# Reading a transaldolase minibinder interface, side chain by side chain

An arginine on a helix of transaldolase stood out in this binding site, where it paired with two acidic side chains of an 86-residue helical minibinder. All structures and binding effects described here were computed, and none was measured.

Target sequence: MALLFNFYQAVACAQAKATLISPFVGRILDWYKANEKKEYSHDEDPGVLSVKKIFNYYKKFGHETIVMGASFRSVGEVLALTGCDRLTISPALLQEMDKMNDEVPVKLQSSTATSMDMQQVFVDEKKFRWEMNQDAMATEKLAEGVRKFAADINKLEAIIREKMGK

Starting binder: GLNMSKEEARRIFEELAREARNSDLAVLLAFSVYAFKRDDASLEEALDRAAAALRRIRDEESFEDLSFLLRDYFGDREFLEIFFRL

Each variant was made by mutating the running best, initially the starting binder.

## 1. Phe31→Ala

Once Phe31→Ala was introduced, the predicted interaction strengthened. Neither side chain at this helix 2 position made steady target contact, but binder Ala30 now met target Leu156, and binder Asp72 met target Phe149. Removing bulk may have let the binder settle more comfortably. The mutation was carried forward.

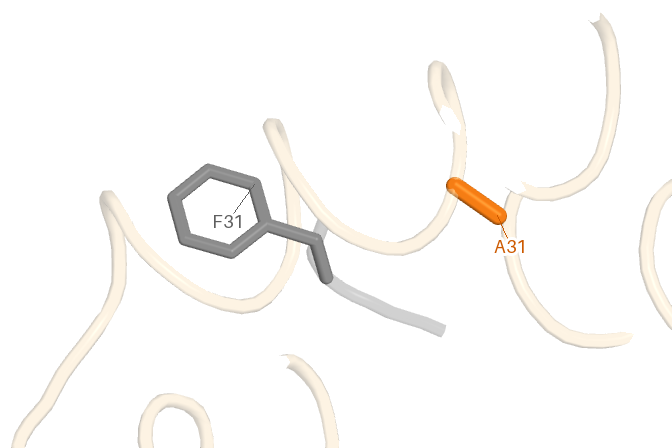
Phe31→Ala, with the old binder overlaid on the new pose, the old side chain gray and the new orange; target residues, blue in other close-ups, are too distant to appear. Dashes in these pictures mark polar contacts in a single prediction; the text follows the consensus of the predictions, so the two can differ.

## 2. Ala26→Asn, Tyr34→Val, Leu54→Tyr and Glu60→Gln

The verdict on Ala26→Asn, Tyr34→Val, Leu54→Tyr and Glu60→Gln was sharply reduced predicted binding. Previously, binder Tyr34 lay against target Ile160, and binder Glu60 hydrogen-bonded to target Ser90, while the other two positions only grazed the surface. The variant could not be placed reliably, leaving the cause unresolved, and it was dropped.

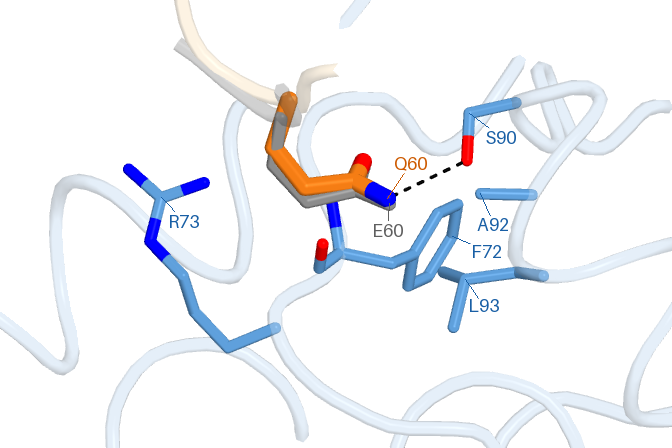
Glu60→Gln beside target Arg73, Ser90 and Leu93.

## 3. Asp65→Arg and Tyr73→Ile

Asp65→Arg and Tyr73→Ile rendered the modelled binder stickier toward the target. On binder helix 4, Asp65 had paired with target Arg27 and Lys148 but sat near the like-charged target Asp152. Arginine formed a salt bridge with that aspartate instead, despite approaching target Lys155. Binder Ile73 lost the tyrosine's contact with target Ile153, while binder Asp24 gained a bridge to target Lys155. The charge reversal plausibly helped, though neither mutation was tested alone. Both were kept.

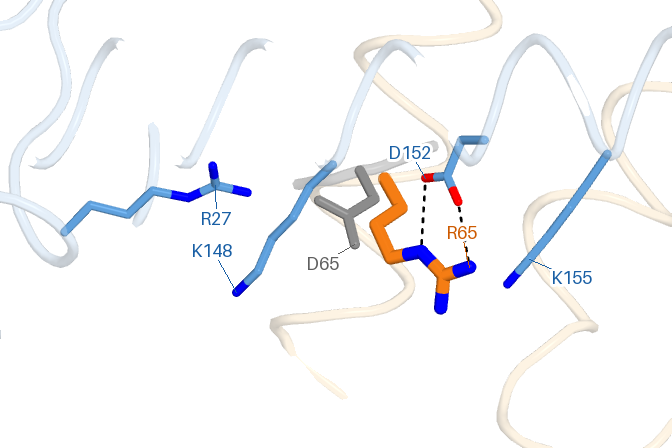
Asp65→Arg among target Arg27, Lys148, Asp152 and Lys155.

## 4. Gly1→Asn and Tyr34→Ile

With Gly1→Asn and Tyr34→Ile included, the binder was predicted to underperform the running best badly. Its terminal glycine had no stable contact, whereas Tyr34 had rested on target Ile160. Losing the ring was therefore the likelier cause, although no trustworthy complex emerged to support this. Neither mutation was retained.

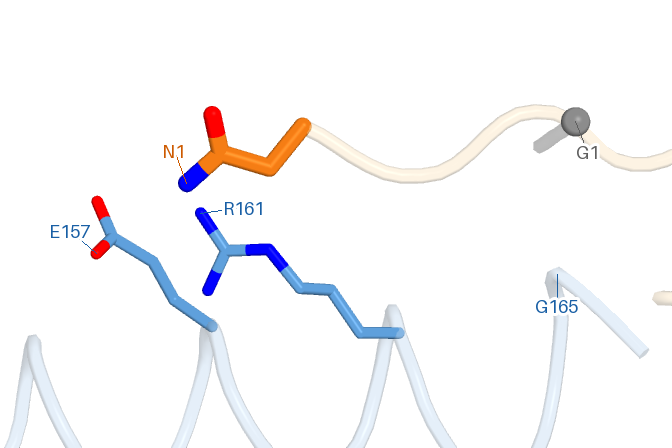
Gly1→Asn, overlaid on the earlier pose, near target Glu157, Arg161 and Gly165.

## 5. Glu64→Ser

Given Glu64→Ser, the binder was expected to bind far worse. This helix 4 glutamate had bridged target Arg27 and Arg73 and hydrogen-bonded to target Ser71. Short, neutral serine only brushed the site. Binder Glu61 took up a bridge to Arg27, apparently too little compensation, so Glu64 stayed.

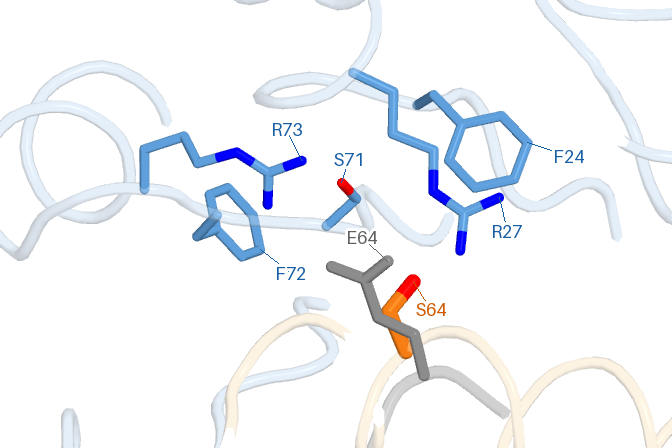
Glu64→Ser facing target Arg27, Ser71 and Arg73.

## 6. Phe63→Ile

The sequence containing Phe63→Ile bound much more loosely in the prediction. The helix 4 ring had covered target Thr88, Ile89, Ser90 and Pro91, and without it the binder found no dependable placement. A smaller, branched side chain probably could not replace that flat face. Phenylalanine remained.

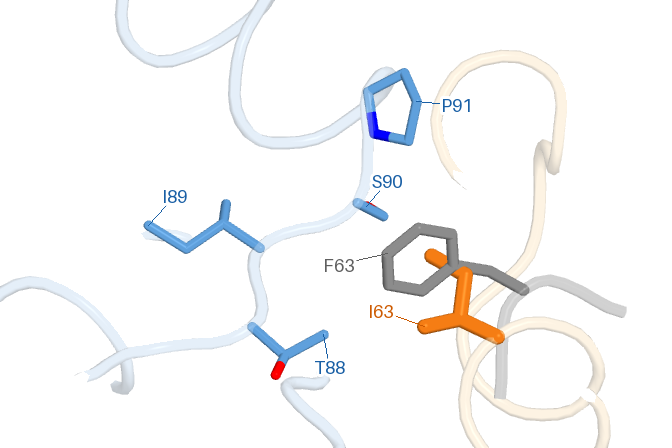
Phe63→Ile against target Thr88, Ile89, Ser90 and Pro91.

## 7. Arg55→Tyr

After Arg55→Tyr was introduced, the predicted interaction persisted essentially unaltered. On helix 3, tyrosine leaned on target Pro91, which arginine had only skimmed, but binder Ile12 lost contact with target Lys163 and Met164. The gain and losses may have cancelled, and the running best stood.

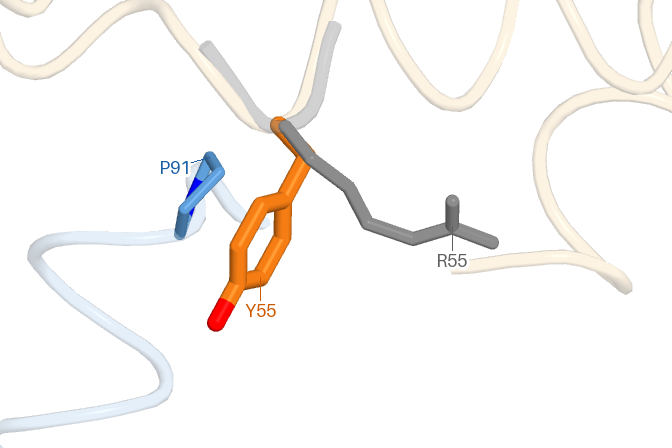
Arg55→Tyr next to target Pro91.

## 8. Glu19→Ile and Phe63→Tyr

For Glu19→Ile with Phe63→Tyr, the computed verdict was greatly reduced binding. Position 19 on helix 1 scarcely reached target Lys163 either way. Binder Tyr63 kept most of the ring's contacts but lost target Thr88, and binder Leu16, Leu28 and Leu80 each shed a contact. The added hydroxyl may have fitted poorly, though its effect was not isolated. Both were discarded.

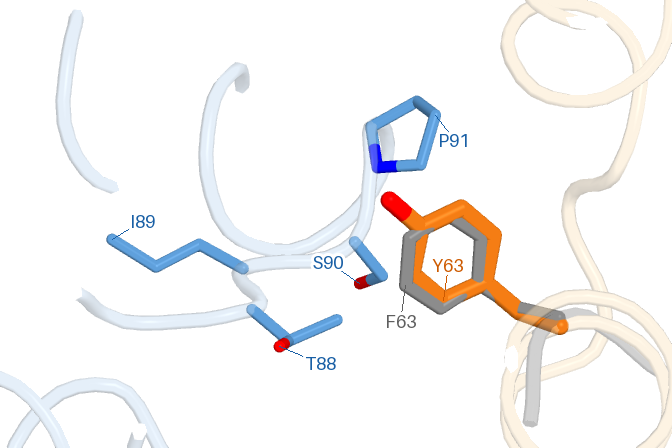
Phe63→Tyr alongside target Thr88, Ile89, Ser90 and Pro91.

## 9. Phe79→Gly

Phe79→Gly made the binder far less sticky in the model. This helix 5 ring had nestled against target Met68, and no convincing complex formed without it. Glycine removes hydrophobic surface and tends to destabilize helices, and either effect could have contributed. The ring was retained.

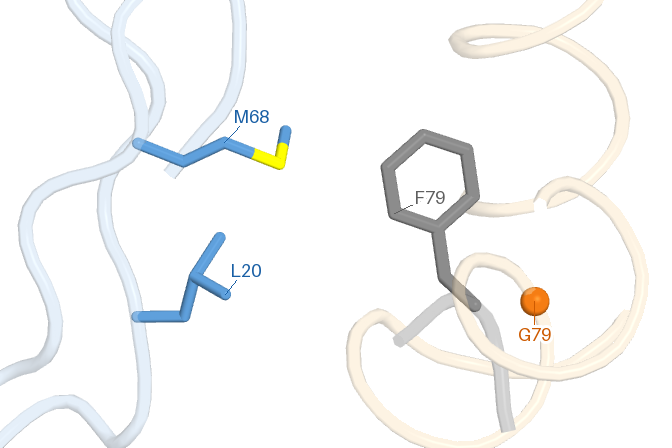
Phe79→Gly near target Leu20 and Met68.

## 10. Ala30→Ile, Tyr34→Ser, Phe68→Lys and Arg71→Tyr

Carrying Ala30→Ile, Tyr34→Ser, Phe68→Lys and Arg71→Tyr, the binder was predicted to fall far behind the running best. Binder Phe68 had touched target Ala2, Leu3 and Phe149, a nonpolar patch ill suited to lysine. Binder Arg71 had hydrogen-bonded to the target's Ser22 and Leu20 backbone. With helix 2 also altered twice and the new pose uncertain, no single mutation could be blamed. None was kept.

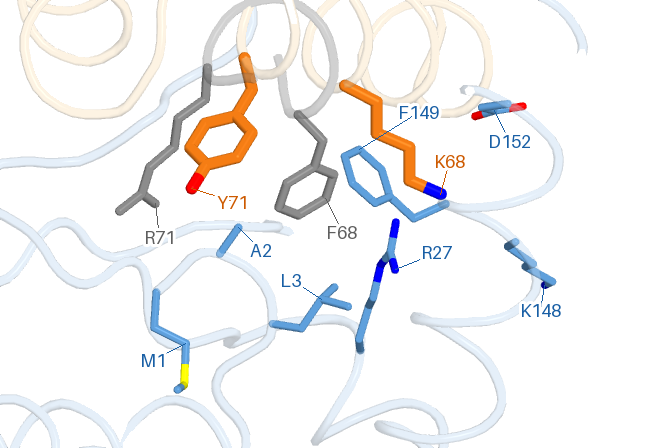
Arg71→Tyr and Phe68→Lys, overlaid on the earlier pose, near target Met1, Ala2, Leu3 and Phe149.

## 11. Ala31→Ile

When given Ala31→Ile, the binder was expected to bind much worse. Alanine had lightly touched target Leu156 and Ile159. Isoleucine made no lasting contact, and binder Tyr34 came away from target Ile160. As with the original phenylalanine, bulk here seemed to disturb the seating of helix 2. Alanine stayed.

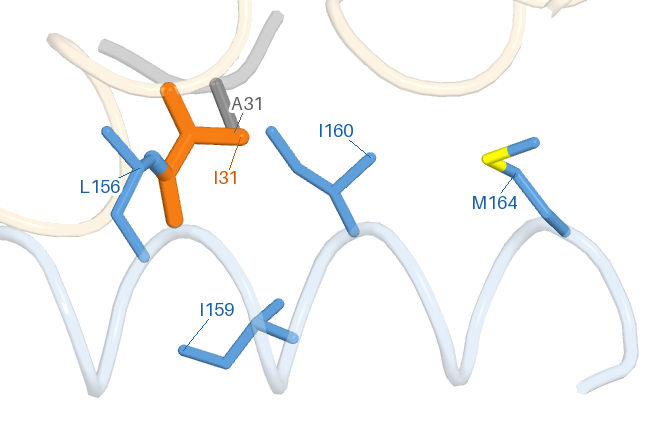
Ala31→Ile opposite target Leu156, Ile159, Ile160 and Met164.

## 12. Ala31→Met and Arg71→Trp

The sequence containing Ala31→Met and Arg71→Trp was modelled as binding far more loosely. Methionine reached target Leu156, but binder Tyr34 again lost target Ile160. Tryptophan spread over target Met1, Ala2 and Leu20 through Ser22 without arginine's hydrogen bonds. The added packing apparently could not repay these losses, and the pair was dropped.

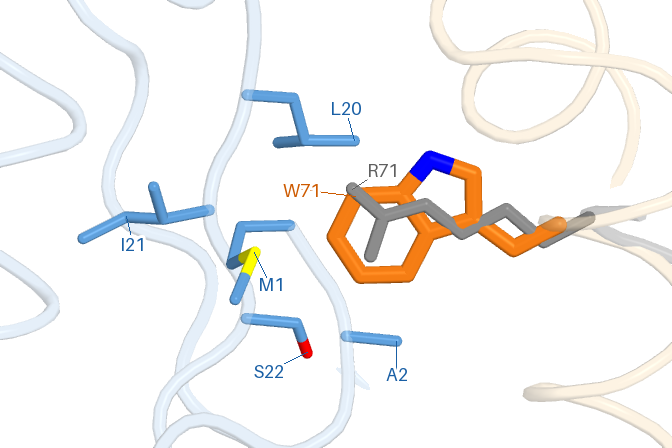
Arg71→Trp among target Met1, Ala2, Leu20, Ile21 and Ser22.

## 13. Gly1→Ser and Glu64→Asp

Once Gly1→Ser and Glu64→Asp were introduced, the predicted interaction weakened severely. Binder position 1 still lacked a steady partner. Aspartate preserved the hydrogen bond to target Ser71 but, being one carbon shorter, lost both arginine salt bridges. Together with the serine variant at position 64, this suggested that reach mattered as well as charge. Neither mutation advanced.

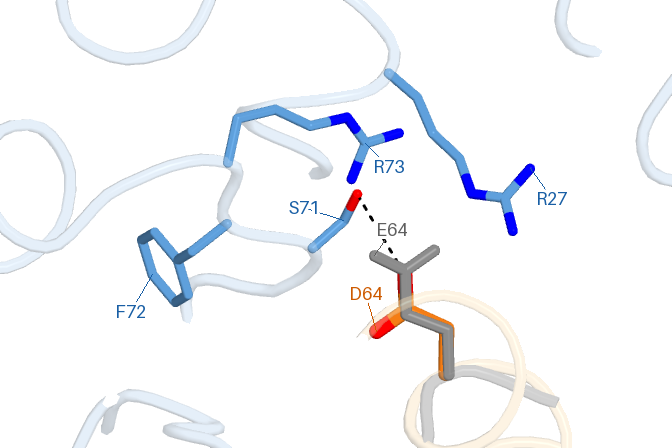
Glu64→Asp beside target Arg27, Ser71, Phe72 and Arg73.

## 14. Ile57→Val, Arg71→Phe, Asp72→Phe and Leu80→Ile

The verdict on Ile57→Val, Arg71→Phe, Asp72→Phe and Leu80→Ile was much poorer predicted binding. Binder Phe71 offered packing without hydrogen bonds, while Phe72 kept the contact with target Phe149. The binder's loop residue Val57 lost a glancing touch on target Pro91, and its Ile80 lost target Arg86. The missing hydrogen bonds were one suspect among several. The running best was unchanged.

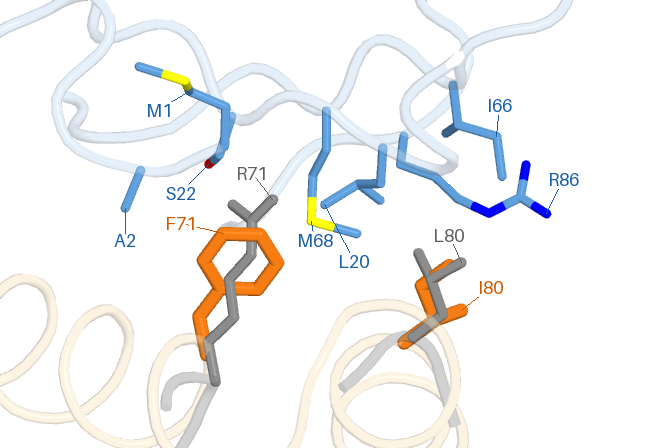
Arg71→Phe and Leu80→Ile with target Ala2, Leu20, Ser22 and Arg86.

## 15. Glu19→Lys, Val27→Ala, Ser32→Asn and Phe68→Ile

Together, Glu19→Lys, Val27→Ala, Ser32→Asn and Phe68→Ile left the modelled binder much less sticky. On binder helix 2, Ala27 lost valine's contacts with target Asp152, Lys155 and Leu156, while Asn32 only brushed that leucine. Binder Ile68 retained just target Phe149, and binder Lys19 had no steady partner. Thinner packing probably contributed, and all four were set aside.

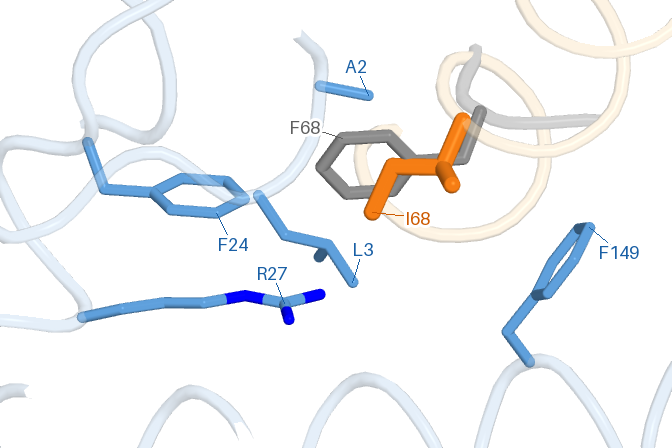
Phe68→Ile amid target Ala2, Leu3, Phe24 and Phe149.

## 16. Leu25→Asp

With Leu25→Asp included, the binder was predicted to outbind the running best by a wide margin. Neither residue at this loop position held a steady target contact, and nearby binder Asp24 and Leu28 each lost one, so the contacts did not explain the gain. Aspartate can stabilize the start of a helix, and may have done so for helix 2. It was carried forward.

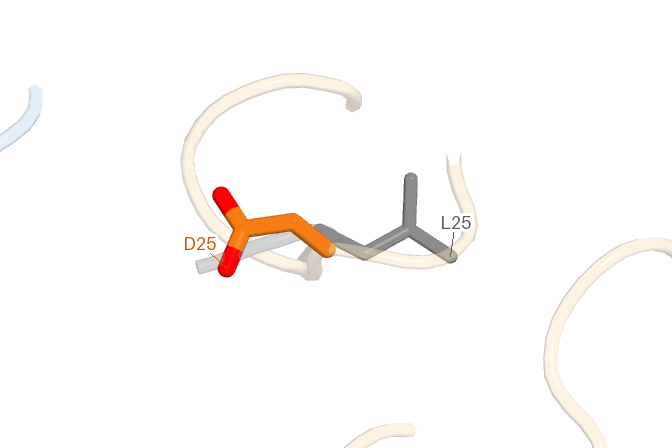
Leu25→Asp, with no target residue near enough to draw.

## 17. Asp39→Ser, Phe68→Met, Leu80→Ile and Phe84→Asp

Given Asp39→Ser, Phe68→Met, Leu80→Ile and Phe84→Asp, the binder was expected to bind better. On binder helix 5, Asp84 turned a faint contact with target Arg86 into a salt bridge, and Ile80 preserved packing against target Leu20 and Arg86. Binder Met68 kept target Leu3 and Phe149 but released Ala2 and Phe24, while loop position 39 still had no steady contact. The new bridge may have helped, but it was not tested alone. All four were kept.

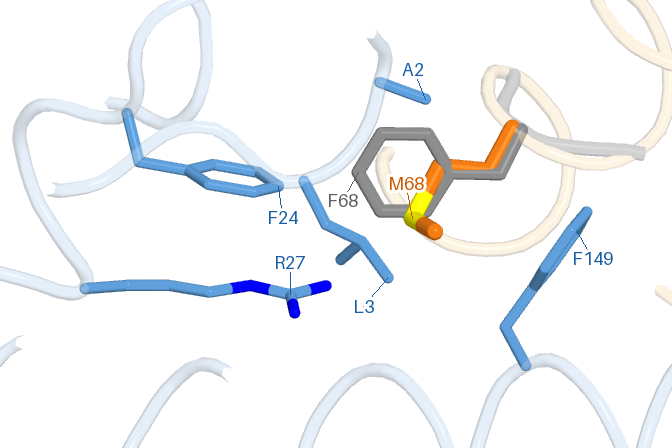
Phe68→Met near target Ala2, Leu3, Phe24 and Phe149.

## What this target wanted from a binder

Variant 17 was the overall best, with far stronger predicted binding than the start. It combined its four mutations with Phe31→Ala, Asp65→Arg, Tyr73→Ile and Leu25→Asp.

Final binder: GLNMSKEEARRIFEELAREARNSDDAVLLAASVYAFKRSDASLEEALDRAAAALRRIRDEESFERLSMLLRDIFGDREFIEIFDRL

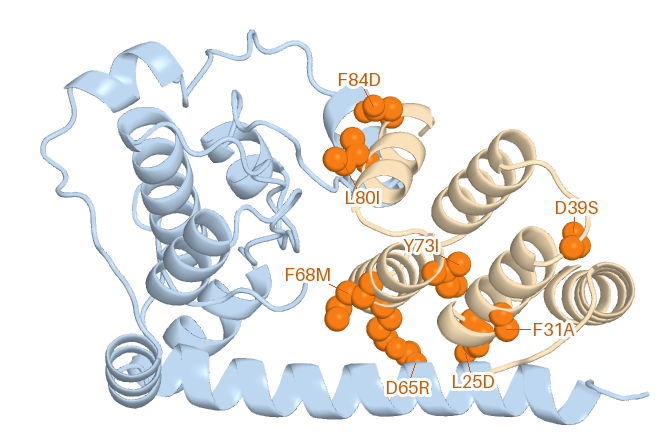
The final complex, with the target pale blue, the binder pale orange and side chains differing from the start as orange spheres.

The predictions favored an interface carried by binder helices 4 and 5. The clearest preferences were phenylalanine at 63 against target Ile89 through Pro91, glutamate at 64 reaching target Arg27 and Arg73, and a substantial hydrophobic side chain at 79 against target Met68. Single mutations also supported a small alanine at binder position 31 and aspartate at 25.

Combined mutations pointed more tentatively to binder Val27 and Tyr34 along the target's last helix, methionine or phenylalanine at 68, and a hydrogen-bonding arginine at 71. They also suggested complementary charges, with binder Arg65 facing target Asp152 and binder Asp84 facing target Arg86. The predictions disfavored adding bulk at 31, shortening 64, replacing the ring at 63 or stripping it from 79, and every variant that traded Arg71 for an aromatic residue.